Engineer: The target is an IPExxxVDY family protein from Flavobacteriia: MCHFKIINRTSNGFLLFCPKRNLYNVSFNNLTFNFDPSEMFSFISFLDKIDTNYWEKEYENSIYEKKIPIPTLQSNFIILLNRNELNELRILLDFKTLKQLLKSGEINYKIIYN

The starting minibinder is: DLRALFQALQELHDKVASTQYRLYEAYEETGDEGLEEAIEKFDKIEKTIMRIMQKLMKMMFDEF

Co-folded model of the target and the binder:
């Protein structure tokens, strides 16, 4: 049985950790993801490098109000977020100063820093 | 096809990022400047992959 600990919380999401399984659970709106630490790092790094301005400009006249595509492992399934949702998700996953380190190109050793 | 290429790039991105995580762990243990330099090079590789994936996503999404 996984006894999740709450790591972080936002208006529309929460981040849980199960020490027994070394597993993160990310809940955001109607989406739930399970990540090991390596997958979590990969996801955070991907989100940090999304060029929001590019997507908003390219699809400013699109019928879709949410313009930022987040790919999934299913080739026929893409999650759409708006800027506010992506920013909130980045904040939810930045429970240490990870976002600042990724922007500077530095490594993520502060995630494990006390 | 574009979908297959995109999926391969997703897998490559995930592998590059996971390797960078392991390099980070090794750098934490040793403080070796060679590992720090490798981490920075992997960040540049990831950025390149992201630019290619962005281009492919636009091409695939423009079919709507």
């Amino acid at each position: 049985m996984c006894h999740f600990k709450i790591i972080n919380r936002t208006s529309n999401g929460f981040l849980l950790f199960c020490p027994k399984r070394n597993l993160y659970n990310v809940s955001f709106n109607n989406l739930t993801f399970n990540f090991d630490p390596s997958e979590m790092f990969s996801f955070i790094s991907f989100l940090d490098k999304i060029d929001t301005n590019y997507w908003e400009k390219e699809y400013e006249n699109s019928i879709y109000e949410k313009k930022i595509p987040i790919p999934t492992l299913q080739s026929n399934f893409i999650i759409l977020l708006n800027r506010n949702e992506l920013n909130e998700l980045r904040i939810l996953l930045d429970f240490k100063t990870l976002k600042q380190l990724l922007k500077s190109g530095e490594i993520n050793y502060k995630i494990i820093y006390n | 096809d574009l979908r297959a290429l995109f999926q391969a790039l997703q897998e490559l991105h995930d592998k590059v990022a996971s390797t960078q995580y392991r390099l980070y762990e090794a750098y934490e243990e040793t403080g070796d400047e060679g590992l720090e330099e490798a981490i920075e090079k992997f960040d540049k590789i990831e950025k390149t992959i992201m630019r290619i994936m962005q281009k492919l996503m636009k091409m695939m999404f423009d079919e709507f």

Analyst: All structures and binding effects here are computed predictions, not experimental measurements.

Engineer: The first mutant is Gln54Trp, in the binder's second helix, where the glutamine rests against the target's Tyr54 and Trp55. What happens?

Analyst: It is a poorer predicted binder, so the starting design remains the reference, the one we build on. The mutant has no reliable modelled placement. Aromatic neighbours may not be enough to make room for another large ring.

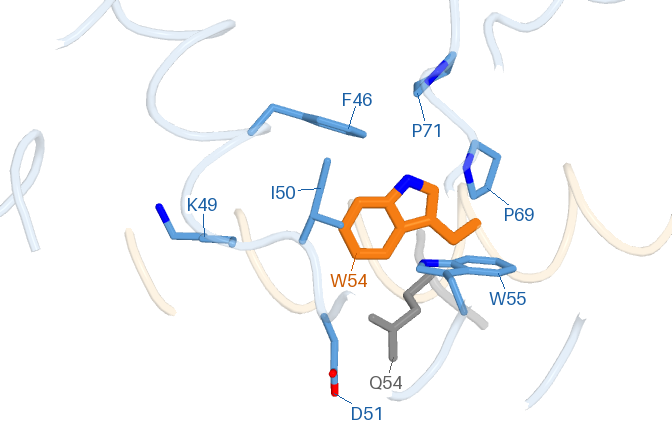
Gln54Trp, with the old side chain gray, the new one orange and target residues blue, including Phe46, Asp51 and Trp55. Only one of the repeated predictions is pictured each time, with dashes for its possible hydrogen bonds; the description keeps to bonds found in a majority of the models.

Engineer: What about Phe6Tyr+Glu46Ser? Phe6, in the first helix, touches target Pro71. Glu46, in the second, hydrogen-bonds to target Ser45 and forms a salt bridge with Lys49.

Analyst: Predicted binding is far weaker, and the new contacts are uncertain. Serine cannot keep the salt bridge, and tyrosine's hydroxyl may be awkward to bury, but their effects can't be separated.

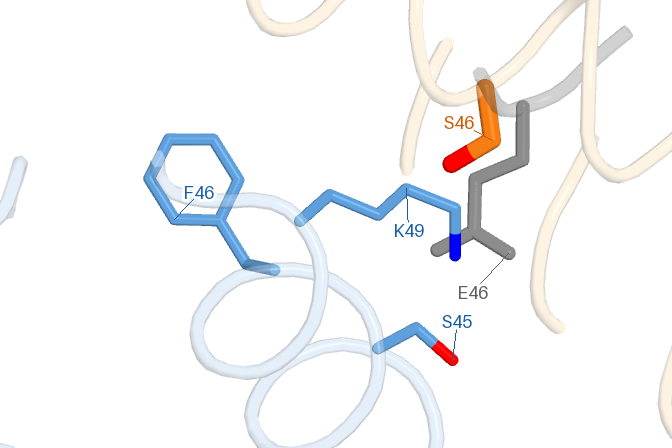
Glu46Ser beside target Ser45, Phe46 and Lys49.

Engineer: Phe61Ile+Asp62His changes the end of the second helix. Phe61 meets the target's Tyr59, Tyr64 and Leu80, while Asp62 hydrogen-bonds to that Tyr59. How does it fare?

Analyst: The pair is expected to reduce affinity greatly, and no dependable bound structure emerges. Isoleucine's branching near the backbone might fit badly, or histidine might suit the site less than aspartate.

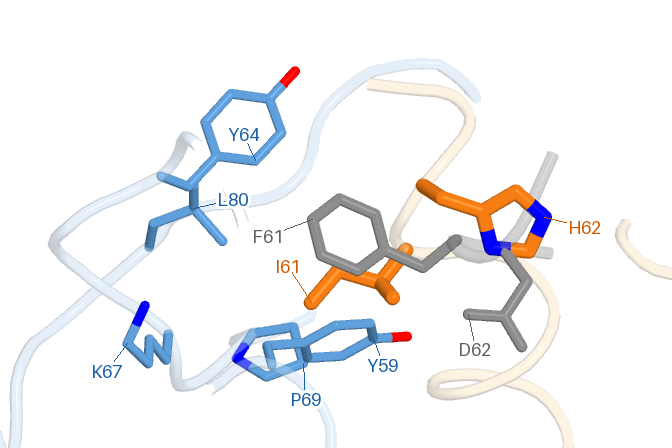
Phe61Ile+Asp62His laid onto the reference's pose, near target Tyr59, Tyr64 and Leu80.

Engineer: And Glu46Asn alone, replacing the glutamate that engages target Ser45 and Lys49?

Analyst: Predicted binding is weaker. The mutant's placement is unclear, but asparagine is shorter and neutral, which suggests that reach or negative charge matters beside the target's lysine.

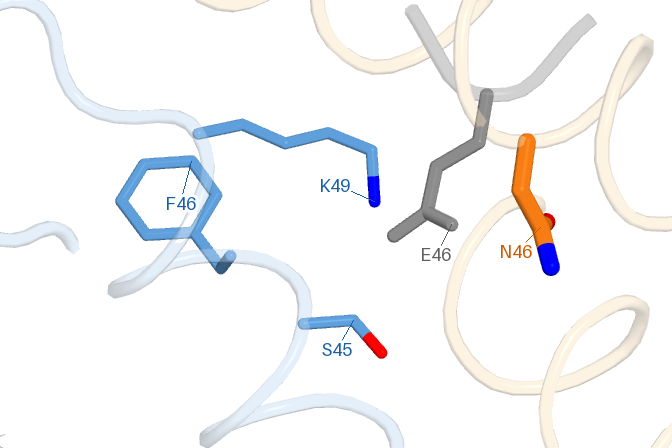
Glu46Asn with target Ser45, Phe46 and Lys49.

Engineer: Asp62Ile puts a hydrocarbon side chain where aspartate hydrogen-bonds to target Tyr59. What follows?

Analyst: Predicted affinity is about the same, and the reference stays. Isoleucine lies against Tyr59, perhaps making up for the hydrogen bond. Binder Met57 gains target Pro69, while binder Phe61 shifts from target Tyr59 and Tyr64 to Asn76 and Ile78.

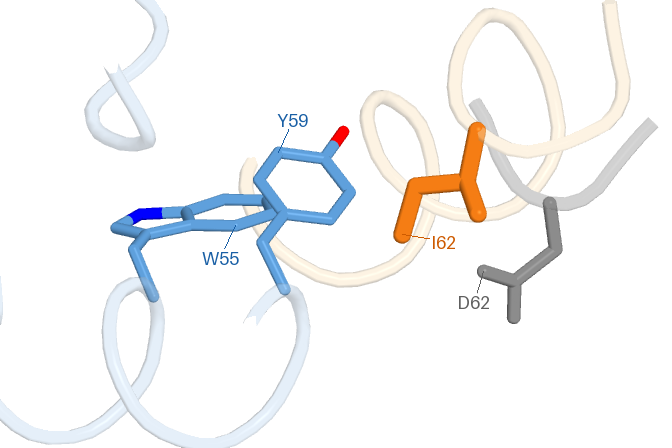
Asp62Ile next to target Trp55 and Tyr59.

Engineer: How about Gln10Ala+Asp62Ser? Gln10, in the first helix, hydrogen-bonds to the backbone of target Thr72, and Asp62 to target Tyr59.

Analyst: This is a much poorer predicted binder, with no trustworthy pose. Both new side chains are small, so they may give up the old interactions without offering surface in return. Neither can be blamed individually.

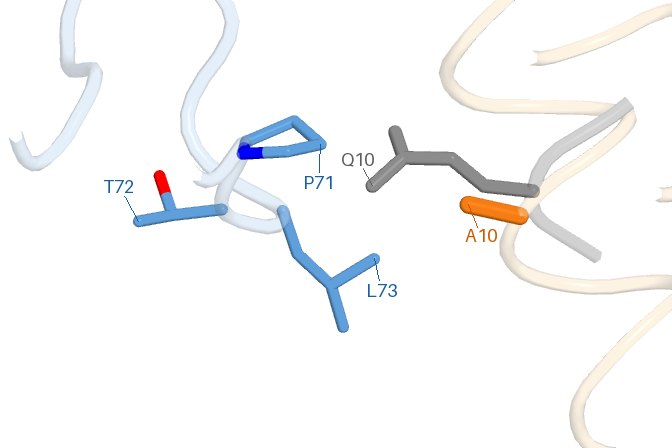
Gln10Ala near target Pro71, Thr72 and Leu73.

Engineer: Glu40Asp shortens a second-helix residue with no consistent target contact. Does it matter?

Analyst: Predicted binding is essentially unchanged, so Glu40 stays. Aspartate finds no lasting partner either, and it keeps the same charge, which probably explains the indifference.

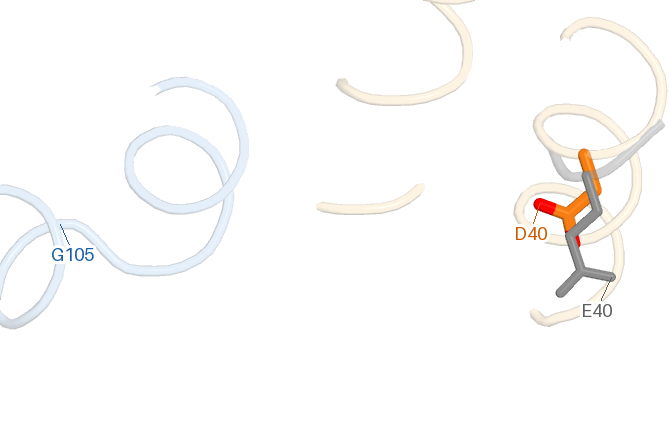
Glu40Asp with target Gly105.

Engineer: What does Gln54Met do, at the glutamine lying against target Tyr54 and Trp55?

Analyst: It is expected to reduce affinity sharply, and the mutant can't be placed with confidence. Since flexible methionine also fares badly, bulk alone seems an unlikely explanation. The site may prefer glutamine's polar amide.

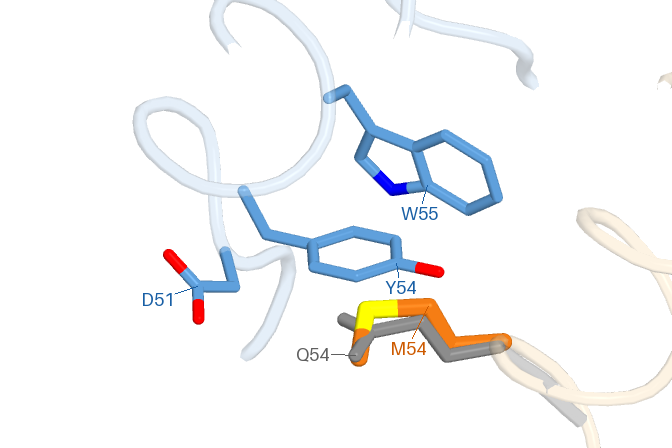
Gln54Met laid onto the reference's pose, with target Asp51, Tyr54 and Trp55.

Engineer: Lys47Phe+Gln54Leu changes that glutamine along with second-helix Lys47, which touches target Lys49. What is the result?

Analyst: The mutant is a poorer predicted binder, and its contacts are unresolved. That fits a preference for the amide at binder position 54, though the phenylalanine's share is unknown.

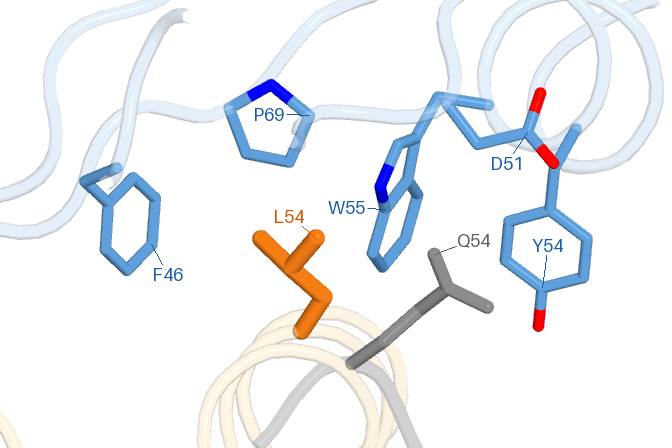
Gln54Leu among target residues including Asp51, Tyr54 and Trp55.

Engineer: Next is Tyr21Phe+Lys47Asp. Tyr21, in the first helix, contacts target Ser38 and Phe41, and Lys47 sits against target Lys49.

Analyst: Predicted binding is far stronger, and this becomes the reference. Binder Phe21 keeps the contact with Phe41, and Asp47 forms a salt bridge to target Lys49, while binder Glu46 loses its own. Binder Met57 and Phe61 gain target Pro69, and binder Phe64 gains target Asn76. Turning like-charge repulsion into attraction is a plausible cause, but removing the tyrosine hydroxyl may also contribute.

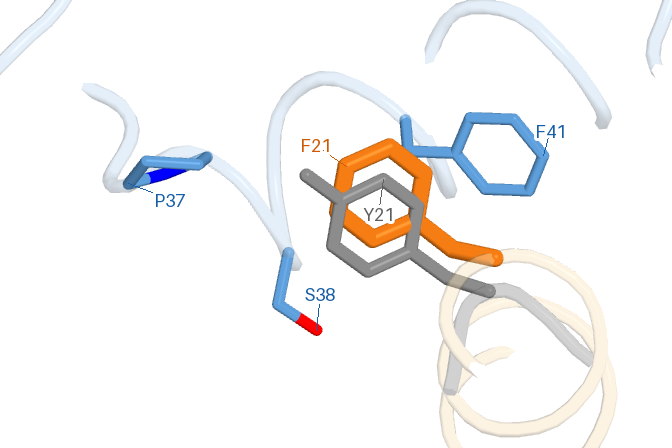
Tyr21Phe beside target Pro37, Ser38 and Phe41.

Engineer: From there, what about Phe21His+Glu36Lys? Phe21 touches target Phe41, while Glu36, in the second helix, has no regular partner on the target.

Analyst: Expected affinity hardly moves, so neither is kept. Histidine still meets Phe41, and Lys36 stays unengaged. Binder Asp14 now touches target Ser42 without a hydrogen bond, among other small shifts. Either flat ring may serve at position 21.

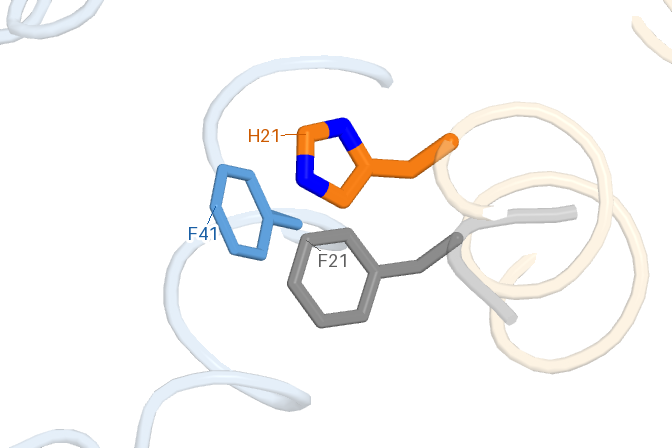
Phe21His with target Phe41.

Engineer: Met57Leu+Phe61Leu alters two second-helix residues. Met57 contacts the target's Trp55, Pro69 and Pro71, and Phe61 its Tyr59, Tyr64, Pro69, Ile78 and Leu80. How does that compare?

Analyst: It is a better predicted binder and the new reference. Leu57 keeps methionine's partners, while Leu61 retains only Tyr59 and Pro69. Binder Gln10 regains its hydrogen bond to target Thr72, and binder Phe64 leaves target Asn76 and Ile78. These contacts don't readily explain the gain, though leucine may fit the helix and the surface with less strain.

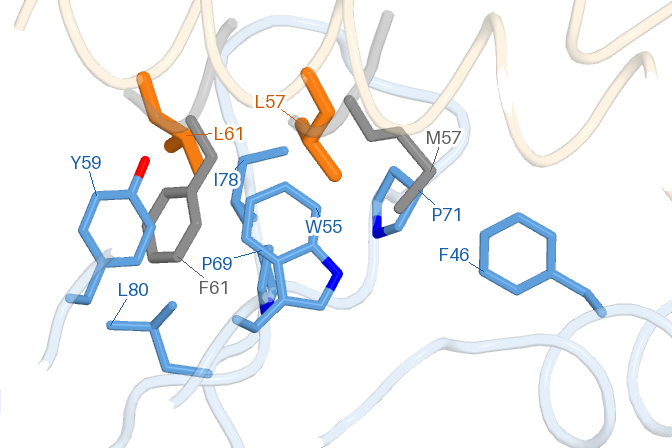
Met57Leu+Phe61Leu with target residues including Trp55, Tyr59, Pro69 and Pro71.

Engineer: And Gln10Leu, at the glutamine bonded to the backbone of target Thr72?

Analyst: Predicted binding is comparable, and Gln10 stays. Leucine nestles against target Phe46 and Leu73, while binder Leu57 loses target Pro71. Nonpolar contact seems to offset the missing hydrogen bond.

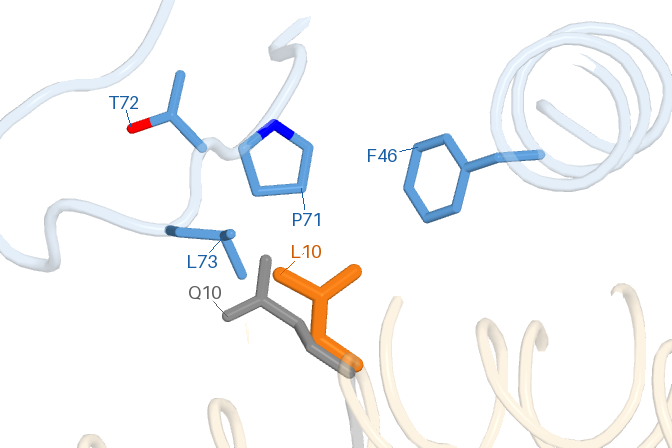
Gln10Leu near target Phe46, Thr72 and Leu73.

Engineer: Ser18Lys+Glu28Ala lies in the first helix. Ser18 only grazes target Ser38, and Glu28 forms a salt bridge with target Lys103. What happens?

Analyst: The pair is expected to enhance affinity, and both replacements join the reference. Lys18 lies along target Ser38 and Glu39, Ala28 just brushes target Gly105 and Ile107, and binder Tyr24 gains target Leu102. Lysine's reach and positive charge may suit Glu39, but either replacement could be responsible.

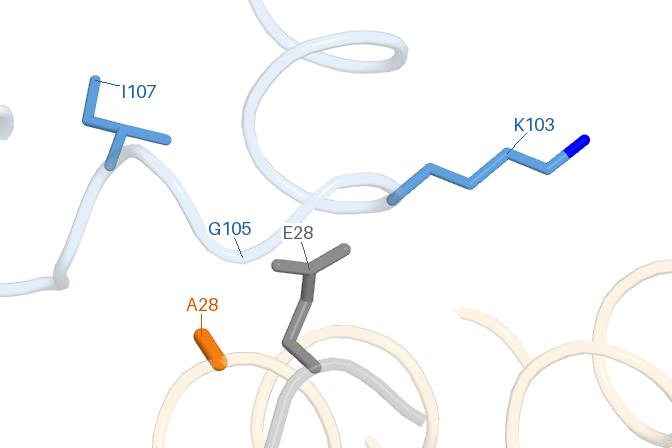
Glu28Ala with target Lys103, Gly105 and Ile107.

Engineer: What of Gln7Val+Met53Trp? Gln7, in the first helix, skims target Leu73 and Ser75, and Met53, in the second, rests on target Phe46.

Analyst: Predicted binding is much weaker, so the reference stands. Val7 lightly touches Ser75, and Trp53 reaches target Pro71 as well as Phe46. The contacts alone don't account for the drop. Tryptophan might crowd the interface, or valine might destabilize its helix.

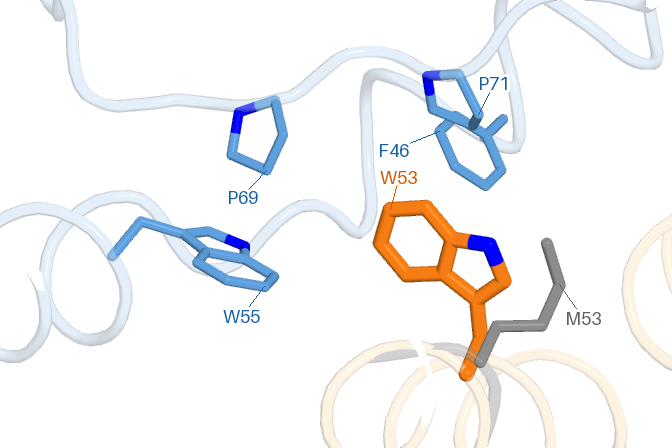
Met53Trp among target Phe46, Trp55, Pro69 and Pro71.

Engineer: His13Phe replaces a first-helix histidine that contacts target Phe46. How does it fare?

Analyst: It is a better predicted binder and is carried forward. Phe13 touches target Ser45, Phe46 and Lys49. Binder Asp43 gains a backbone hydrogen bond with that lysine, while binder Arg3 loses target Ser75. A larger, less polar ring probably covers this patch more fully.

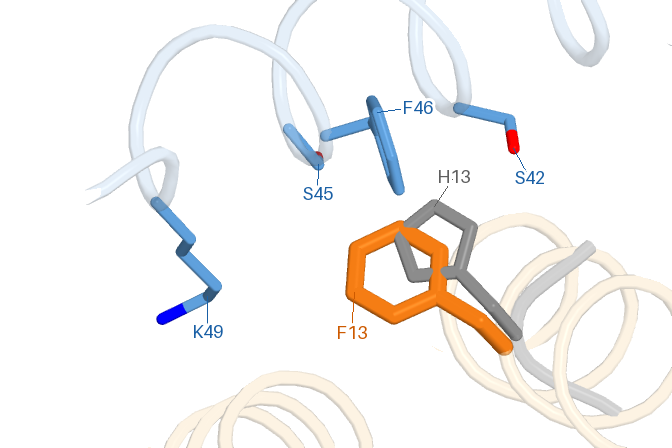
His13Phe beside target Ser42, Ser45, Phe46 and Lys49.

Engineer: Which design is best overall?

Analyst: The one carrying His13Phe+Ser18Lys+Tyr21Phe+Glu28Ala+Lys47Asp+Met57Leu+Phe61Leu. Its predicted binding is far stronger than the starting design's, and its interface is modelled with confidence.

Its sequence is: DLRALFQALQELFDKVAKTQFRLYEAYAETGDEGLEEAIEKFDKIEDTIMRIMQKLLKMMLDEF

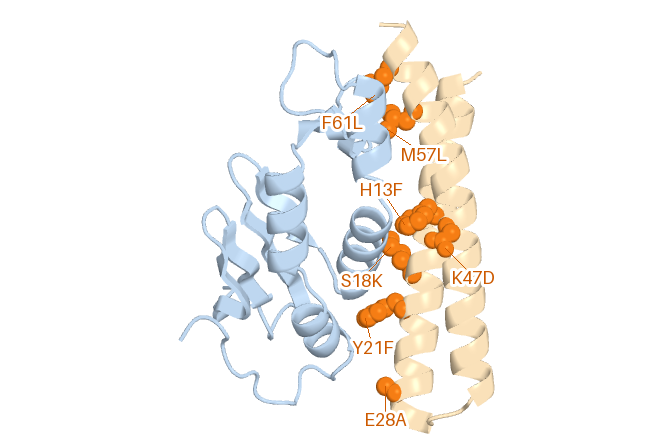
The whole final complex, with the target pale blue, the binder pale orange and side chains that differ from the start as orange spheres.

Engineer: What does this target want from a binder?

Analyst: The predictions favor a hydrophobic centre, with binder Phe13, Met50 and Met53 around target Phe46. Beside it, binder Phe6, Leu57 and Leu61 cover the surface formed by target Trp55, Tyr59, Pro69 and Pro71. At the other end, the binder's Phe21 and Tyr24 rings meet target Phe41 and Leu102, and histidine seems tolerated at 21.

They also favor complementary charges: acidic binder residues at 43, 46 and 47 around target Lys49, and binder lysines at 18 and 58 beside target Glu39 and Glu58. Binder positions 10 and 62 each accept either the original hydrogen-bonding residue or a sizeable nonpolar one, leucine and isoleucine respectively.

They disfavor hydrophobic replacements for binder Gln54 and short, neutral ones for Glu46. Shrinking positions 10 and 62 together also looks costly. Tryptophan at 53 and isoleucine at 61 deserve caution, though each appears only alongside another replacement.